Engineer: The target is a Cupin 2 conserved barrel domain-containing protein from Microbulbifer: MHCKIAEMKSLMDTPTAQVQAEEAGGMTISHTQFSAGTDFAPLLSGLKDDSCQCPHWGYVLKGEVIVDYSDGQQEKVGAGEAYYLRPGHSVRFEEDTQCVEFSPTDELNEVLAHAGEKMAEFA

The starting nanobody, numbered sequentially, is: EVQLVESGGGLVQPGGSLRLSCAASGRDSGFYVMGWFRQAPGKGRELVASISAFENRTYYPDSVEGRFTISRDNAKRMVYLQMNSLRAEDTAVYYCAASSNFNTRGDYDYWGQGTQVTVSS

Predicted structure:
Amino acid sequence: MHCKIAEMKSLMDTPTAQVQAEEAGGMTISHTQFSAGTDFAPLLSGLKDDSCQCPHWGYVLKGEVIVDYSDGQQEKVGAGEAYYLRPGHSVRFEEDTQCVEFSPTDELNEVLAHAGEKMAEFA
Amino acid sequence: EVQLVESGGGLVQPGGSLRLSCAASGRDSGFYVMGWFRQAPGKGRELVASISAFENRTYYPDSVEGRFTISRDNAKRMVYLQMNSLRAEDTAVYYCAASSNFNTRGDYDYWGQGTQVTVSS
């Protein structure tokens, strides 16, 4: 199986965030683009250690991912680098960043449901 | 700048239906979360529906669950609220709102001027 990014299902399309994804083999293949200033930490509140527990494997095409782990460690992953994000992480971006990322579908959907619910619950 | 404009409010009988529309305009009108709020006389503003940019996931409080449906059309920059089986207690001013960030405190950055919905015999 293979696909072009343009053929993938769009999960998010805003001026500052684009996410396309395709499910295959129990994994979700994602293409992501996030503008500088994007920080996922607020969406993870209420999860274990206020962090994403879904492991991610990926590659940075452009920019840099800043990864904050719940144990206090930090990692910066730049363009041309492959990565594995172990459970207990949050990501943010100080540059416009483009990645291809692979995640277990069921675990990813759990995080996305939480994040969507968090965004939706407020008033 | 960014502007939200509601339409579709009006007078409807109990058990009736109404569809509200919210047009978003301006440079950065793609939002992470959009929602509908209502405020009845003498009461606080309450969320009645929201939709996130993540897979168009939705949320409804128990008071409207099963009766109201939020949807969005990103190409037209529109958000809709379909209200069915309307009751007198649904009478309120309805506001469209949007957040341009991953805010978890309910801090919506943009608000419309509101549209009146009146459910009366």

Analyst: Every structure and outcome here is a model's prediction, not a laboratory measurement.

Engineer: How is predicted binding affected by the binder mutations G30N in CDR1 and F102I in CDR3?

Analyst: The starting design has no reliable pose, so neither residue has known partners. Binding is predicted to suffer, and the variant's placement is also uncertain.

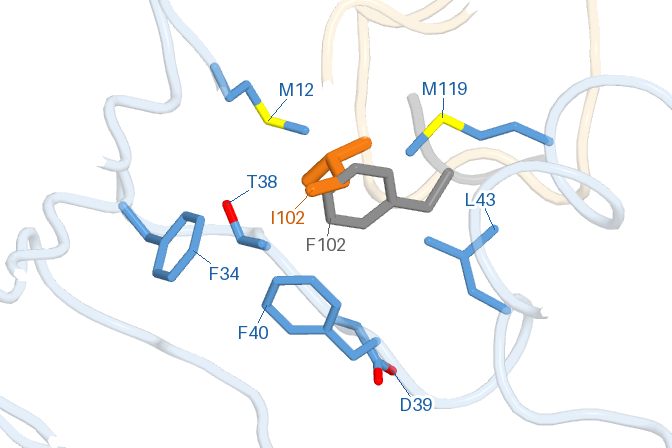
F102I near target M12, F40, L43 and M119, with the old side chain gray, the new orange and the target blue. The close-ups each come from a single predicted structure, whose polar contacts are dashed; only those that persist from model to model count as bonds in the text.

Engineer: How would E55W in CDR2, with T104M in CDR3, change engagement?

Analyst: It weakens modelled engagement. Neither version docks convincingly, so contacts can't explain why.

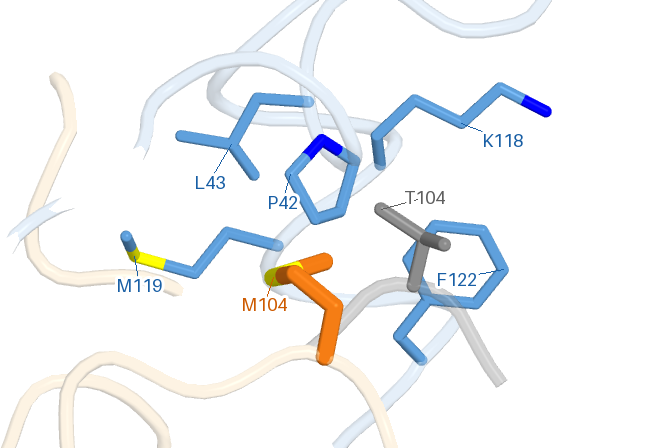
T104M near target P42, L43 and F122.

Engineer: Should F102H with R105I, both in CDR3, bind worse than the parent sequence?

Analyst: Yes, it is predicted to, again without a trustworthy pose.

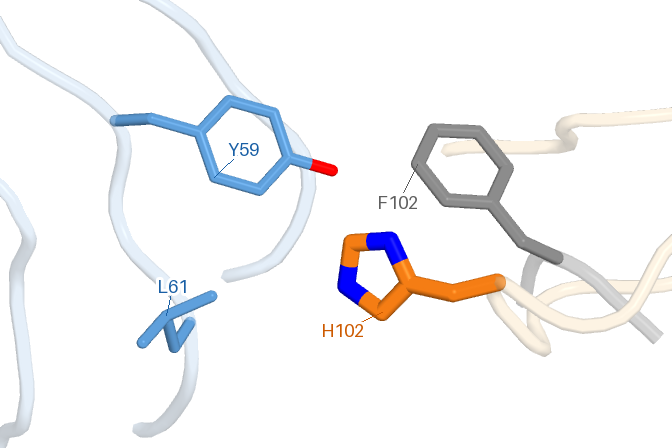
F102H near target Y59 and L61, with the old binder overlaid on the new pose.

Engineer: Would E55D and R105K, which preserve both charges, compromise the hold?

Analyst: The prediction says they would. Placement stays unresolved, leaving the cause unclear.

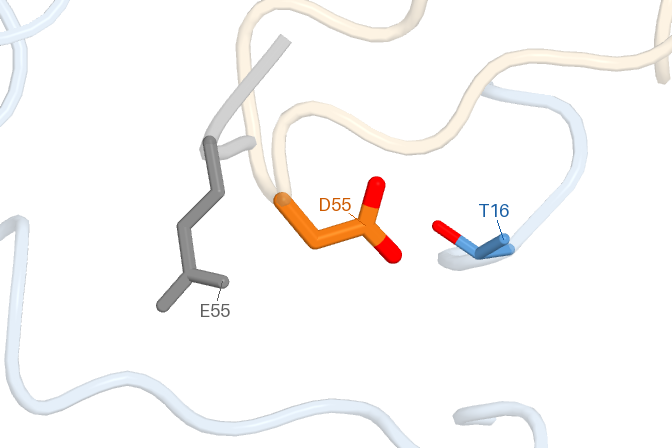
E55D near target T16, with the old binder overlaid on the new pose.

Engineer: How is predicted binding affected by G30N with T104P?

Analyst: Negatively. Proline restricts a loop's backbone, but without a dependable pose I can't blame that. The starting design remains the parent sequence.

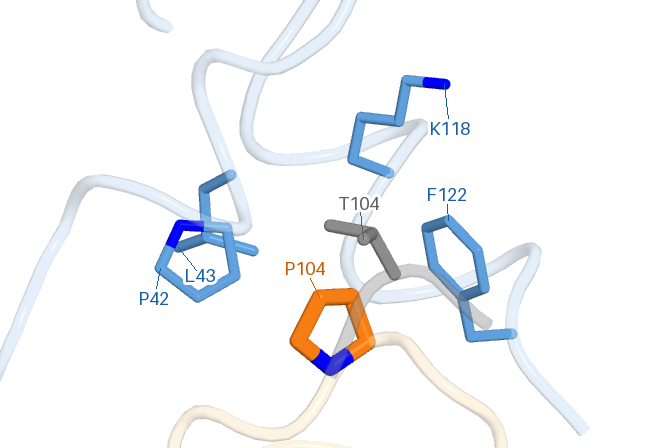
T104P near target P42, L43 and F122.

Engineer: How would Y32V in CDR1 and N101K in CDR3 change engagement?

Analyst: They strengthen predicted engagement, and both carry forward. A credible pose emerges, with binder V32 against target M12 and M119, while K101 finds no consistent partner. A compact hydrophobic residue may fit those methionines better than tyrosine, though this trial doesn't separate the mutations.

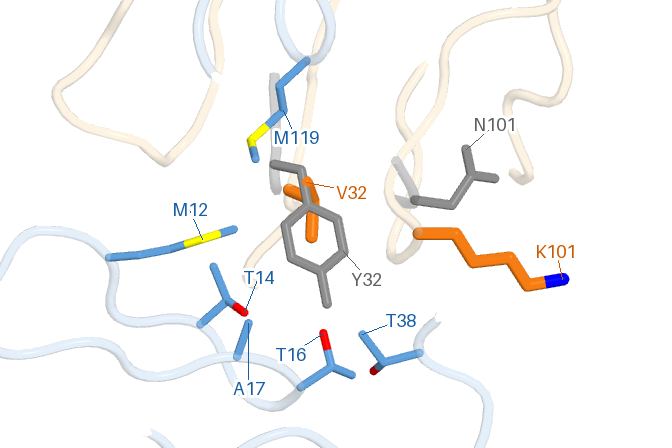
Y32V and N101K near target M12, T14, T16 and M119.

Engineer: Should G30N, V32Y and V33T, all in CDR1, bind worse than the parent sequence?

Analyst: Binder G30 grazes target T14 and P15, V32 rests on M12 and M119, and V33 brushes M119. Yes, binding is predicted to be worse, and the pose becomes unreliable. Restoring tyrosine may crowd the methionines, but the other mutations could contribute.

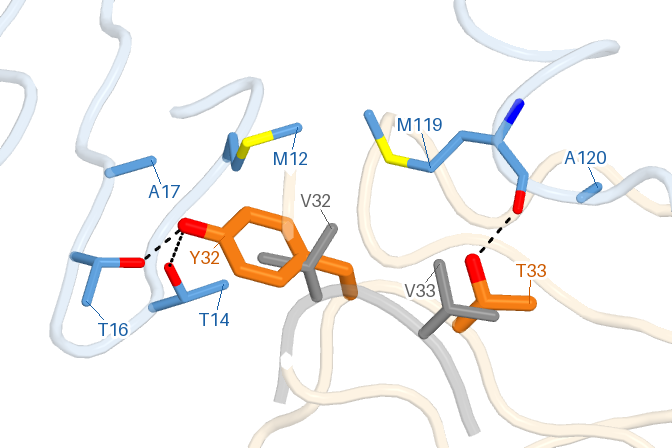
V32Y and V33T near target M12, T14 and M119.

Engineer: Would N103S and T104A in CDR3 compromise the hold?

Analyst: Binder N103 lies against target F122, and T104 against P42. The modelled hold tightens greatly, so both stay. S103 now skims target G37, D39 and P42, while A104 meets D39. Binder K101 gains target T16 and G37, and V32 trades M119 for T14. Smaller side chains may let the loop settle differently.

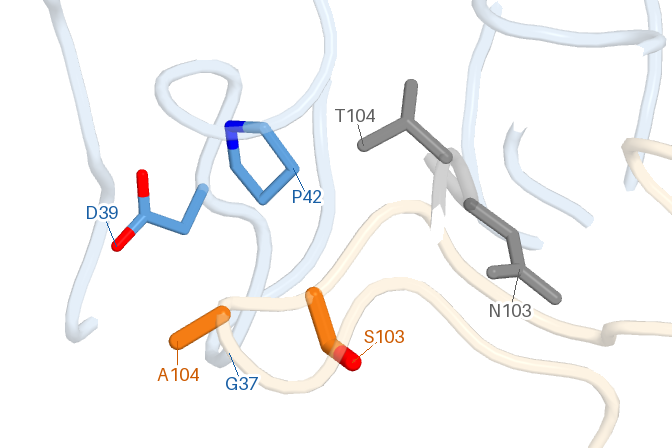
N103S and T104A near target G37, D39 and P42, with the old binder overlaid on the new pose.

Engineer: How is predicted binding affected by A53Y, T58M and Y59R in CDR2?

Analyst: Binder A53 sits on target M12 and Y59 on A120, while T58 has no regular partner. Predicted binding falls sharply, and no convincing pose remains. Tyrosine may be too large at 53, or losing the ring at 59 may matter.

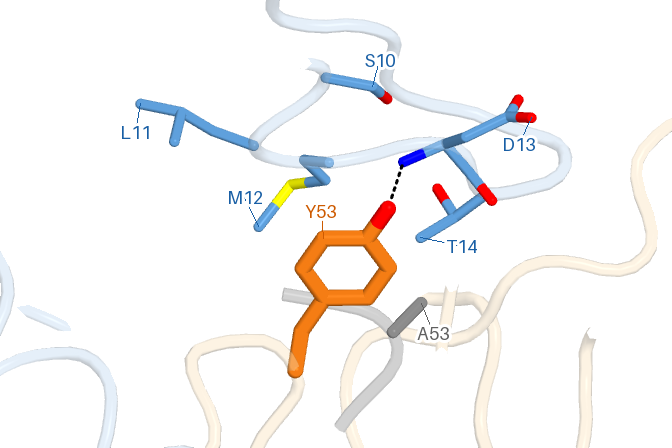
A53Y near target L11, M12 and D13.

Engineer: How would R57Y in CDR2, with F102I, change engagement?

Analyst: Binder R57 only brushes target L112 and A113. F102 nestles among target M12, F40, L43 and M119, with a backbone-to-backbone hydrogen bond to D39. Predicted engagement strengthens, and both are kept. I102 preserves those contacts, while Y57 lies against target G116 and E117, and binder F54 also reaches G116. Glycine leaves a flat spot on the helix that plausibly suits rings. F102I also appeared in a losing pair, so partners or background seem to matter.

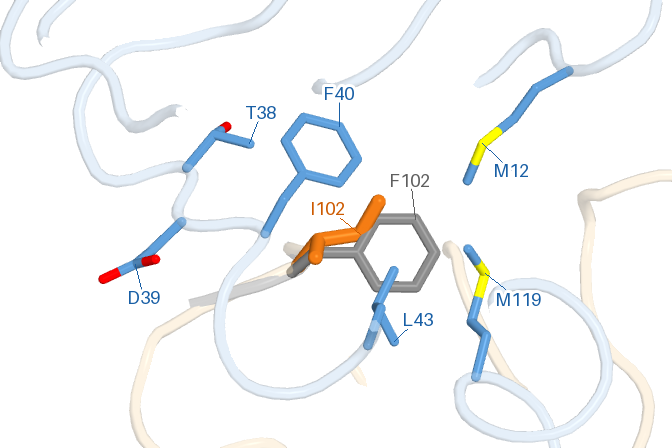
F102I among target M12, D39, F40, L43 and M119.

Engineer: Should G30N, with S99M and G106M in CDR3, bind worse than the parent sequence?

Analyst: All three positions make only glancing contact: G30 with target T14 and P15, S99 with F122, and G106 with F122 and A123. No, binding is predicted to improve, and all carry forward. Binder M106 spans target P42, L43, M119 and F122, N30 settles on T14, and M99 still just grazes F122. Binder framework residues F37 and L47 also reach target A123. Methionine covering a hydrophobic patch that glycine couldn't fill is a plausible reason, though it isn't tested alone.

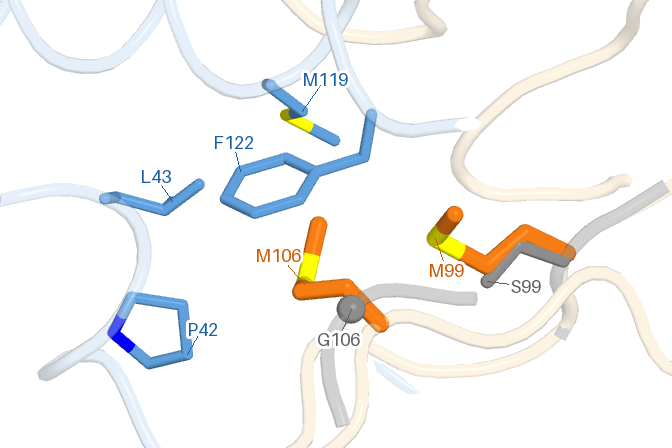
G106M and S99M near target P42, L43, M119 and F122.

Engineer: Would Y59D, with Y108I in CDR3, compromise the hold?

Analyst: Binder Y59 covers target A120 and E121, and Y108 skims F122 and A123. Yes, the predicted hold loosens. D59 keeps the same neighbors and I108 leans on target F122, but binder I102 loses target M12, and the framework loses A123. Aspartate offers less surface than tyrosine and may repel target E121.

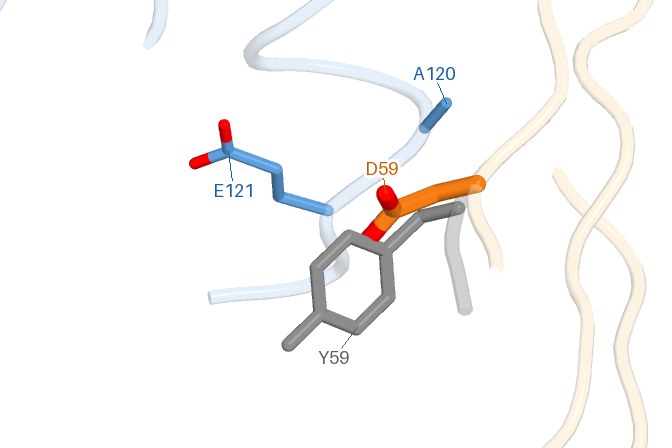
Y59D beside target A120 and E121.

Engineer: How is predicted binding affected by D28E and N30M in CDR1, plus T58S?

Analyst: Binder D28 rests on target P15 and N30 on T14, while T58 brushes A120. Predicted binding hardly changes, so the parent sequence stays. E28 and S58 keep those contacts, and M30 grazes target D13, T14 and P15. These positions probably lie at a forgiving rim.

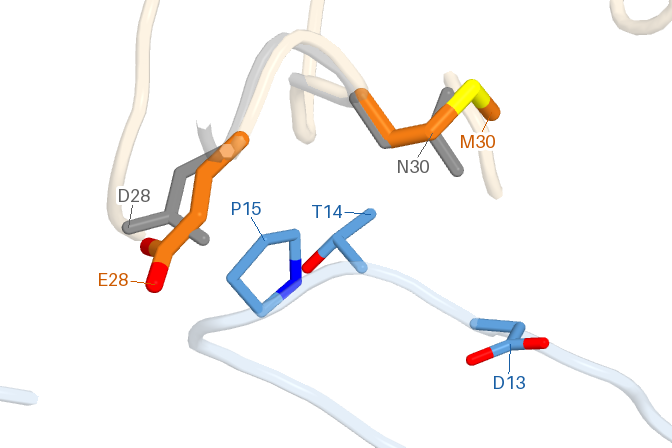
N30M and D28E near target D13, T14 and P15.

Engineer: How would S103D and Y108E change engagement?

Analyst: Binder S103 lightly touches target G37, D39 and P42, as Y108 does F122 and A123. Modelled engagement weakens greatly. D103 keeps its neighbors, but E108 has no lasting contact. Binder I102 loses its hydrogen bond to target D39, K101 loses T16, and A53 loses M12. An acid beside target D39 may push the loop away, though Y108E could share the blame.

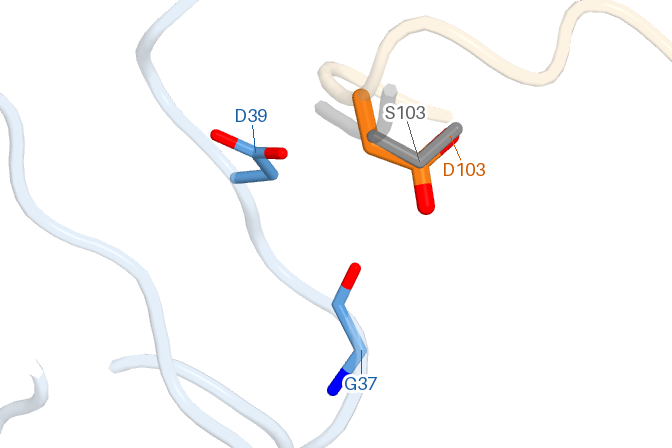
S103D near target G37 and D39.

Engineer: Should D28W with Y57H bind worse than the parent sequence?

Analyst: Binder D28 meets target P15, and Y57 meets G116 and E117. No, predicted binding is about the same, and neither is adopted. W28 adds target T16 without evident benefit. H57 retains both contacts, suggesting that another flat ring can serve.

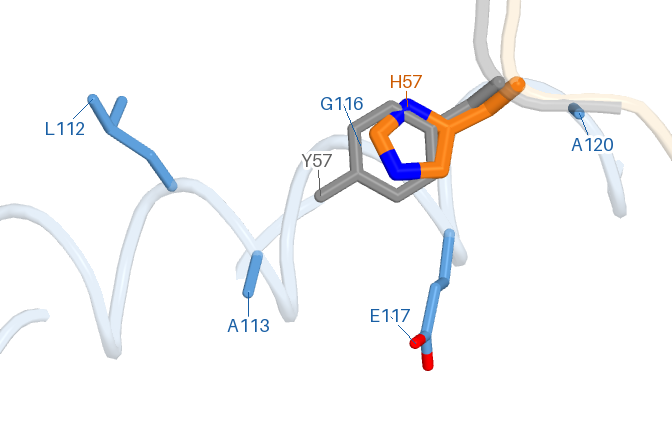
Y57H beside target G116 and E117.

Engineer: Would F31L in CDR1, with Y59L, compromise the hold?

Analyst: Binder F31 grazes target T14, and Y59 lies over A120 and E121. Yes, the hold is expected to weaken. Both leucines keep those partners, so the contacts don't explain it. Every variant replacing Y59 fares worse, hinting that tyrosine matters there, although each carries other mutations.

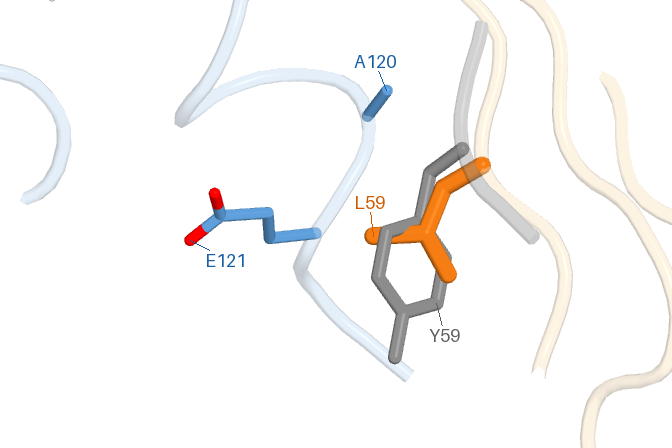
Y59L beside target A120 and E121.

Engineer: Which design comes out best overall?

Analyst: The one carrying G30N, Y32V, R57Y, S99M, N101K, F102I, N103S, T104A and G106M. It has a confident pose and is predicted to bind far better than the start: EVQLVESGGGLVQPGGSLRLSCAASGRDSNFVVMGWFRQAPGKGRELVASISAFENYTYYPDSVEGRFTISRDNAKRMVYLQMNSLRAEDTAVYYCAAMSKISARMDYDYWGQGTQVTVSS

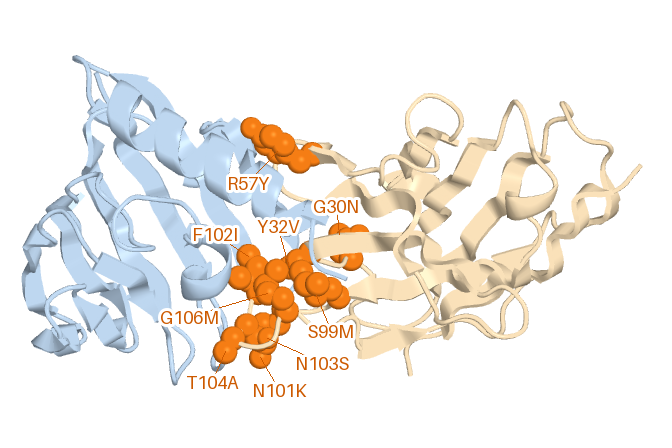
The final complex, with the target pale blue, the binder pale orange and the changed side chains as orange spheres.

Engineer: What does this target want from a binder?

Analyst: The predictions favor hydrophobic coverage of target M12, F40, P42, L43, M119 and F122. The binder supplies a compact valine at 32, isoleucine at 102 and a long, flexible methionine at 106. Along the target helix from L112 to E121, they favor rings: binder F54, tyrosine or histidine at 57, and tyrosine at 59.

Polar contacts surround that core. Binder E55 forms a salt bridge with target K9, and hydrogen bonds link binder S50 to target A120, S100 to T16, K101 to A36, and I102 to D39, each involving backbone atoms. Small, uncharged residues are favored at binder 103 and 104, while 28, 30 and 58 appear more tolerant.

The predictions argue against bulk at binder 32 or 53, and against acids facing target D39 or E121. Since mutations always come in groups here, each preference is an inference.